# Nanobody substitutions against a putative lactose-specific phosphotransferase enzyme IIA component

The target is a putative lactose-specific phosphotransferase enzyme IIA component from Amygdalobacter.

Target sequence: MDDLELIFCQIIAQAGTAKSNYIEAMRCAREADFAKAESLINEANPAFMKAHEAHRELLVKEADGEKIPFSLLLMHAEDQLNSAEIFKTISEETLATMCTLLAKK

Starting nanobody, numbered sequentially: QVQLQESGGGLVQAGGSLRLSCAASGTLTLLSLTGWYRQAPGKQREWVAGIAKTGLTDYADFVKGRFTISRDNAKNTVFLQMNSLKPEDTAVYYCNRFDLRNPDEESPWGKGTQVTVSS

This is the structural model for those sequences.
Amino acid sequence: MDDLELIFCQIIAQAGTAKSNYIEAMRCAREADFAKAESLINEANPAFMKAHEAHRELLVKEADGEKIPFSLLLMHAEDQLNSAEIFKTISEETLATMCTLLAKK
Amino acid sequence: QVQLQESGGGLVQAGGSLRLSCAASGTLTLLSLTGWYRQAPGKQREWVAGIAKTGLTDYADFVKGRFTISRDNAKNTVFLQMNSLKPEDTAVYYCNRFDLRNPDEESPWGKGTQVTVSS
């Protein structure tokens, strides 16, 4: 596996782990297990940051003049990272929204 | 235990502005909301506005468009900017922290800060 493919796989693996935890956090929040929901977001954040660090390596290589070839694996890596970022935001805003709704009662 | 201290109240003419401050101790979590509440004589305490750790804000309908809640993270302070004040805004204003983990348990209420709006 070449260095670029290792980077792509790292992004996919770490983003997938983060995404699964963000989604599960929202399911726990629906069941009012808020402590577990927060714990899952806190577990997801390091994996999300590792996916971003791996993606940053691609940006550095491109800035240094290396051509990053298109491939389905690269597209999947970009796709998974973006998806994980979306679910990070949604999971955090879901908890914030529940705070505003329950505090008003 | 989180301790919250309100300040910035006073007497102001209708149409005027005041800025309330809520100095807080303790750590915000994703489960926390800092809120402003008010209580007029003979009425129940009512929620006015809240701000979550994410920066999400929400407002009671009776103050939307006139009041703005904000936070200075460096100073751990939450503000309520009150514009276009009306006599019906006259109340003691309190800040408090809500936590999803313990929705029926709140930080002790402070003395509040009196806001009086004259016509």

All structures and outcomes below are computed predictions, plausible but untested by experiment.

## 1. L to N at position 33 and L to E at position 100

In the starting binder, L33 in CDR1 rests against target C99 and T100, while L100 in CDR3 contacts target F34, M98, C99 and L102. The variant is predicted to associate far less readily than the starting sequence, which remains the parent. No reliable bound pose emerges. Polar groups probably suit this largely nonpolar surface poorly, although the two effects cannot be separated.

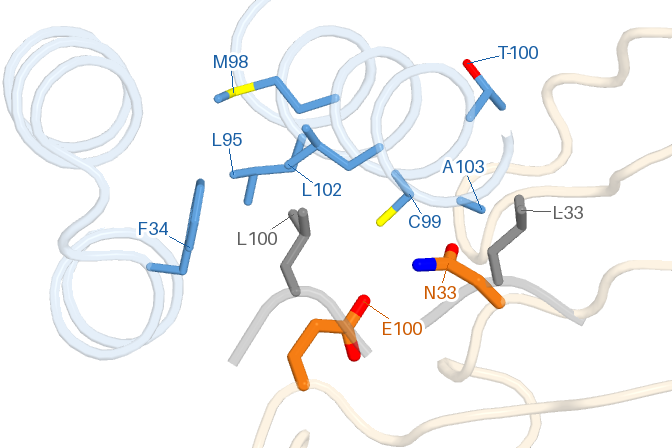
L to N at 33 and L to E at 100, overlaid on the parent's pose near target F34, M98, C99, T100 and L102, with old side chains gray, new ones orange and target residues blue. Dashes in these pictures mark polar contacts in a single prediction; the text follows the consensus of the predictions, so the two can differ.

## 2. K to Y at position 53 and P to I at position 103

Neither binder K53 in CDR2 nor P103 in CDR3 makes a persistent target contact. The expectation is that the pair strengthens binding, and this design becomes the parent sequence. Y53 also lacks steady contact, and I103 only grazes target F34 and L102. These contacts explain little, and neither substitution can be credited alone.

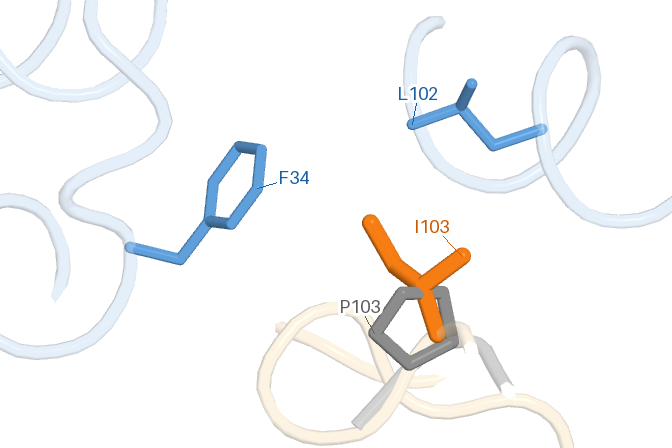
P to I at position 103, with target F34 and L102.

## 3. F to I at position 98

Binder F98 in CDR3 lies against target C99, L102 and A103. Introducing isoleucine gives a large decline in predicted binding, so the parent is retained. I98 reaches only target A103. Binder I103 settles against target L102, but binder L56 loses target T100. The smaller, branched side chain apparently cannot cover the surface that the ring spans.

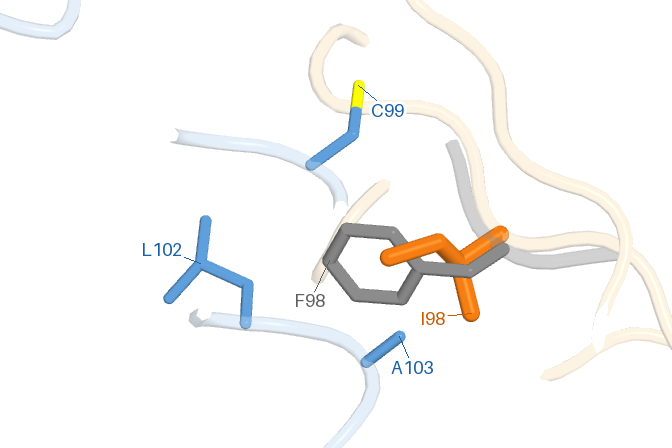
F to I at position 98, with target C99, L102 and A103.

## 4. S to Q at position 32

Binder S32 in CDR1 has only marginal contact with target C99. Modelled binding by the glutamine variant surpasses that of the parent sequence, and the substitution is carried forward alongside Y53 and I103. Q32 remains peripheral, but binder L30 gains a contact with target E38. The benefit may therefore be indirect, arising from how CDR1 sits.

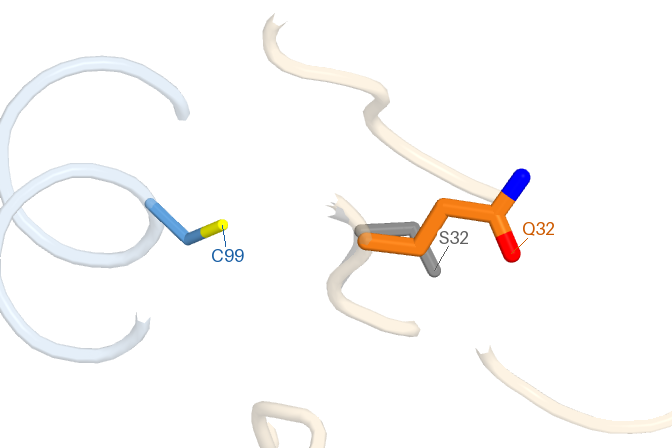
S to Q at position 32, with target C99.

## 5. L to F at position 33 and D to Q at position 58

Binder L33 contacts target C99, T100 and A103. Binder D58 in CDR2 touches target T100 and forms a salt bridge with target K104. This variant is computed to associate much less readily than the parent sequence and is set aside.

F33 keeps all three contacts, whereas Q58 exchanges the aspartate's interactions for a hydrogen bond to target K105. Binder L56 loses target T97, and binder L100 gains target L102. Loss of the charge pair is a plausible cause, but the bulkier ring may also contribute.

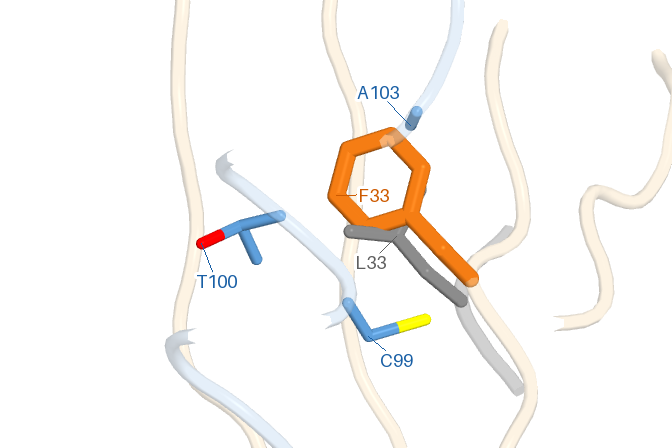
L to F at position 33, with target C99, T100 and A103.

## 6. L to Q at position 100

Binder L100 sits against target F34, M98 and C99. Glutamine is expected to weaken binding sharply, and the parent stands. As in design 1, no dependable pose is found. Because this substitution is single and uncharged, it suggests that polarity alone is enough to disrupt this hydrophobic site.

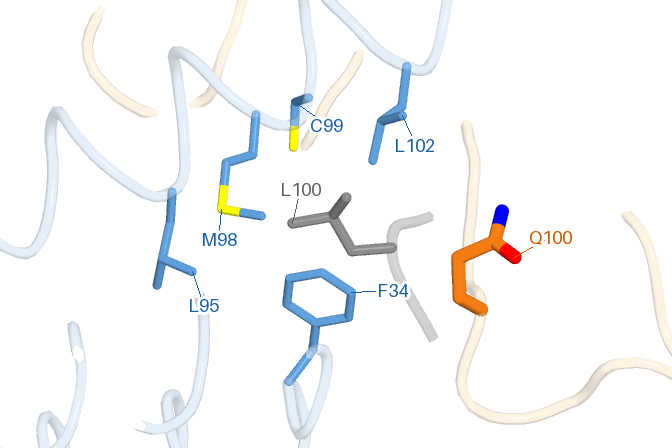
L to Q at position 100, overlaid on the parent's pose near target F34, L95, M98, C99 and L102.

## 7. L to E at position 33

The binder's leucine spans target C99, T100 and A103. With glutamate in its place, predicted binding declines, and the substitution is dropped. E33 contacts and hydrogen-bonds to target T100 but leaves the other two residues, while binder L56 loses target T100. The hydrogen bond probably does not repay the lost nonpolar packing and the cost of partly burying a charge.

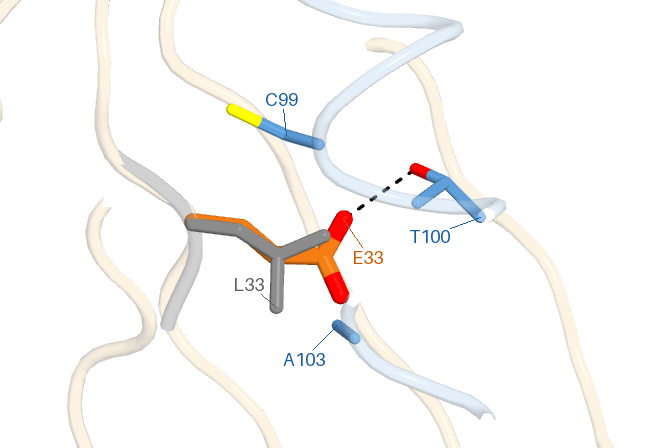
L to E at position 33, with target C99, T100 and A103.

## 8. R to P at position 101

Binder R101 in CDR3 touches target A35 and forms a salt bridge with target E38. Computed binding by the proline variant trails far behind that of the parent sequence, which is kept.

P101 contacts target F34 instead. Binder L30 trades target E38 for L95, and binder L100 gains target L102. Binder L31 loses target F34, and binder T54 loses its hydrogen bond to target E93. Changes across all three loops suggest that proline, with its constrained backbone, shifts the binder as well as removing a charge.

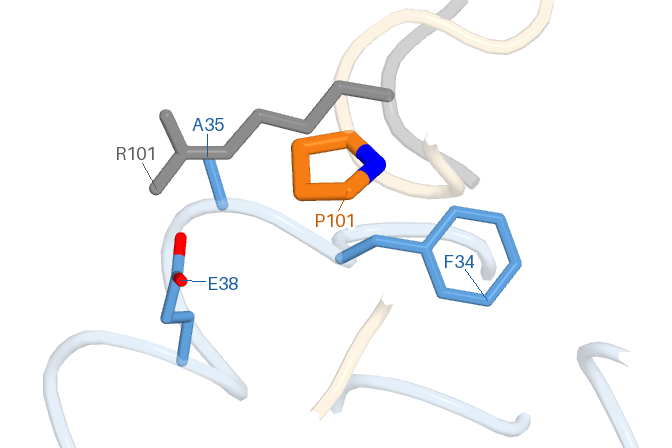
R to P at position 101, with target F34, A35 and E38.

## 9. F to I at position 98 with Q32 present

The substitution from design 3 recurs in the current parent, where binder F98 still covers target C99, L102 and A103. The variant is predicted to associate less readily and is not adopted. The penalty is clear, though smaller than before. Again I98 retains only target A103 while binder I103 picks up target L102, supporting the inference that the ring's reach matters.

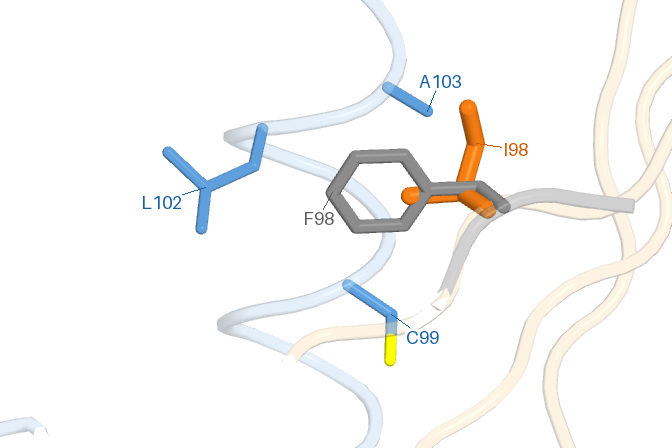
F to I at position 98, with target C99, L102 and A103.

## 10. L to I at position 100

The binder's leucine contacts target F34, M98 and C99. Its isomer is expected to weaken binding, leaving the parent in place. I100 keeps these partners and adds target L102, so its own contacts do not explain the decline. Binder L30 loses target E38, which may mean that branching nearer the backbone slightly alters the overall fit.

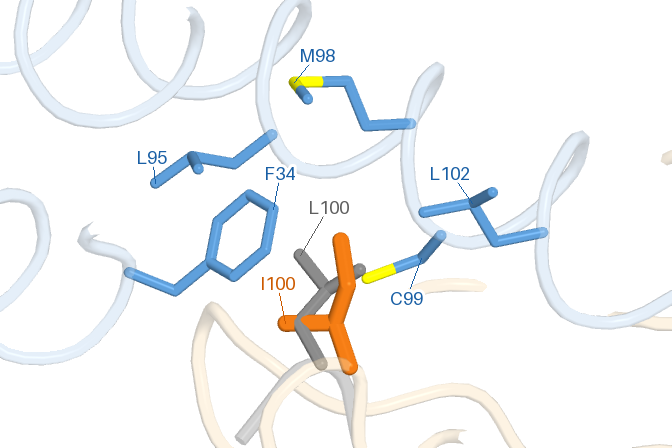
L to I at position 100, with target F34, L95, M98, C99 and L102.

## 11. L to Y at position 56 and F to Y at position 98

Binder L56 in CDR2 lies across target A96, T97 and T100, and binder F98 contacts target C99, L102 and A103. Introducing both tyrosines produces a steep decline in modelled binding, and neither is kept.

Y98 preserves the ring's contacts, but Y56 retains only target T100. Binder L30 loses target E38 and binder L33 loses target A103, while binder I103 gains target F34. Tyrosine may be too bulky at position 56, although the added hydroxyl at 98 could share responsibility.

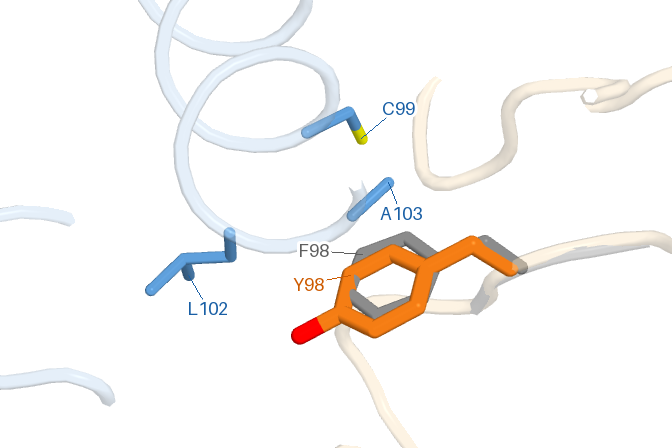
F to Y at position 98, with target C99, L102 and A103.

## 12. L to I at position 31

Binder L31 in CDR1 contacts target F34, E38 and L95. Predicted binding by the isoleucine variant resembles that of the parent sequence, which continues unchanged. I31 keeps the same partners, suggesting that either aliphatic shape fits. Binder L100 gains target L102, while binder R101 loses its salt bridge to target E38. That bridge may thus be dispensable, and its loss alone is unlikely to explain design 8.

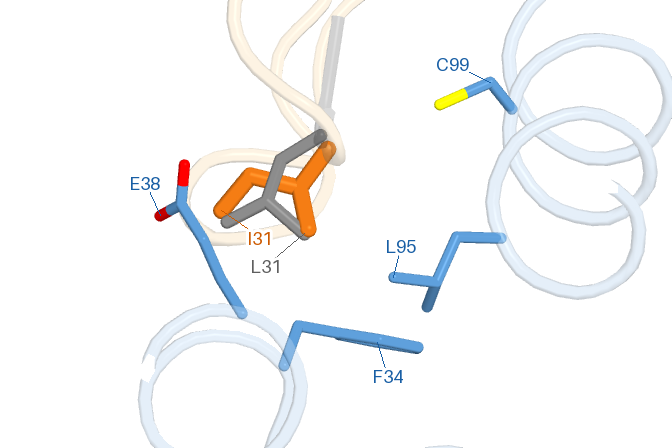
L to I at position 31, with target F34, E38, L95 and C99.

## 13. L to P at position 56 and R to P at position 101

Binder L56 covers target A96, T97 and T100, while binder R101 engages target A35 and E38. The double variant is computed to associate far less readily than the parent sequence and is discarded. No credible pose is obtained. Prolines may distort both loops, but P101 already carries a large penalty alone, so the effect of P56 is unresolved.

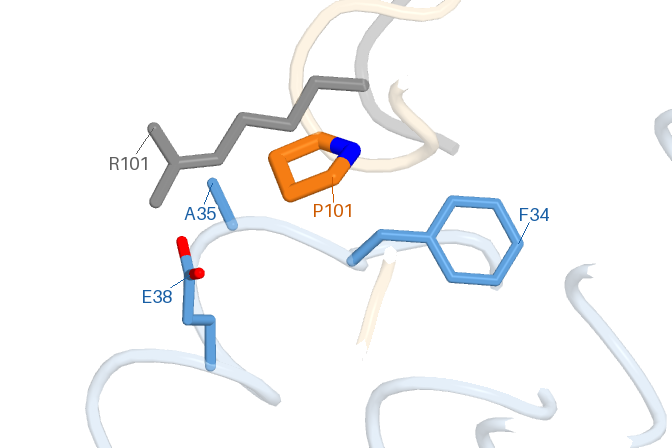
R to P at position 101, with target F34, A35 and E38.

## 14. L to I at position 33 and F to Y at position 98

Binder L33 and F98 share target C99 and A103, and also touch target T100 and L102, respectively. The pair of substitutions is expected to weaken binding, so the parent is retained. I33 loses target A103, and Y98 loses target C99. Binder L56 loses target T97 and T100, while binder L30 gains target L95. These conservative changes seem to loosen the packing along the helix, with their individual shares unknown.

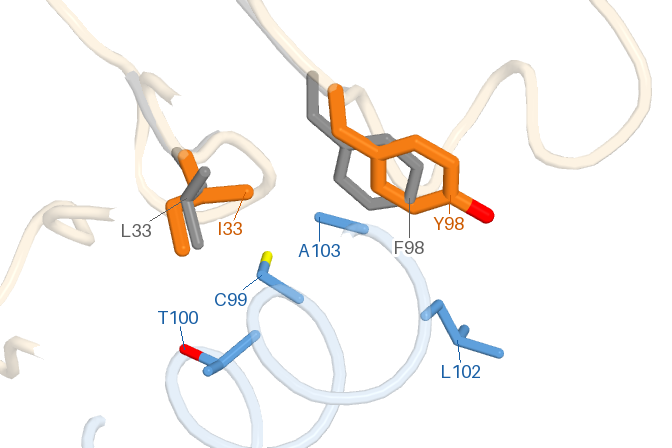
L to I at 33 and F to Y at 98, with target C99, T100, L102 and A103.

## 15. Y to F at position 53

Binder Y53 has no lasting contact with the target. Introducing phenylalanine brings essentially no shift in predicted binding, and the parent keeps its tyrosine. F53 likewise makes no steady contact, so the hydroxyl appears unimportant.

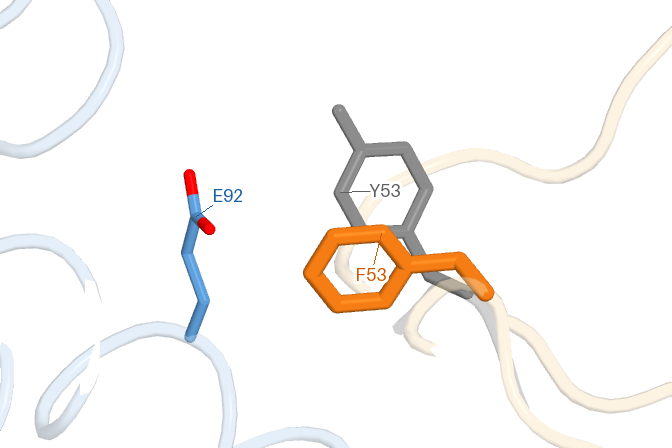
Y to F at position 53, with target E92.

## 16. L to V at position 33

Binder L33 bridges target C99, T100 and A103. Modelled binding by the valine variant trails that of the parent sequence, and the leucine stays. V33 reaches only target C99, and binder L56 loses target T100. Valine is nonpolar but probably too short to fill this space.

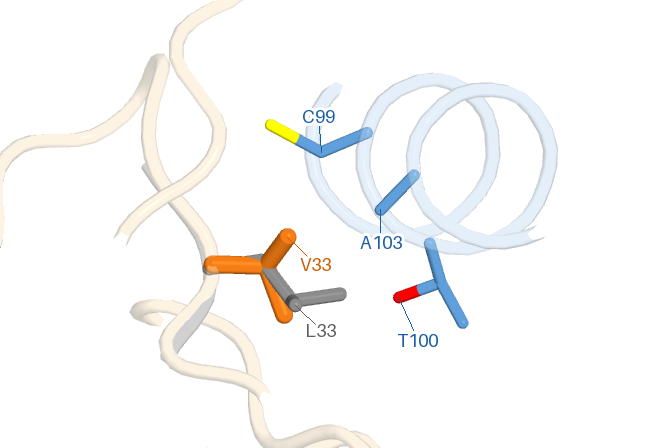
L to V at position 33, with target C99, T100 and A103.

## Best design and target preferences

The best sequence is design 4, carrying S to Q at position 32, K to Y at position 53 and P to I at position 103. It is predicted to bind far better than the starting nanobody, with moderate confidence in the modelled interface.

Final sequence: QVQLQESGGGLVQAGGSLRLSCAASGTLTLLQLTGWYRQAPGKQREWVAGIAYTGLTDYADFVKGRFTISRDNAKNTVFLQMNSLKPEDTAVYYCNRFDLRNIDEESPWGKGTQVTVSS

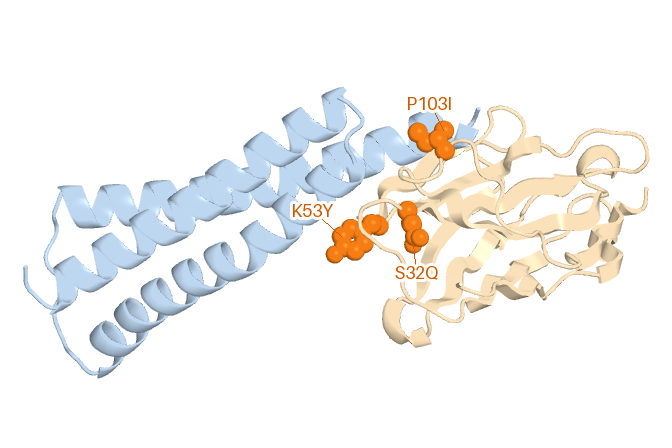
The final complex, with the target pale blue, the binder pale orange and side chains that differ from the start as orange spheres.

The predictions favor close nonpolar packing on the target's helices. Binder position 100 prefers leucine against target F34, M98 and C99. Position 33 prefers leucine against target C99, T100 and A103, and position 98 prefers phenylalanine over target C99, L102 and A103. Position 31 accepts leucine or isoleucine, while L56, changed only in pairs, is best left across target A96, T97 and T100.

Polar contacts flank this core: binder D58 with target K104, binder T54 with target E93, and the apparently less essential binder R101 with target E38. Binder L30, W47 and A52 add packing but, like T54, are not varied. The predicted gains come from peripheral positions, with glutamine at 32 and the Y53 and I103 pair, where phenylalanine serves equally at 53.

The predictions argue against polar side chains at binder positions 33 and 100, beta-branched replacements at 33, 98 and 100, and proline at 101.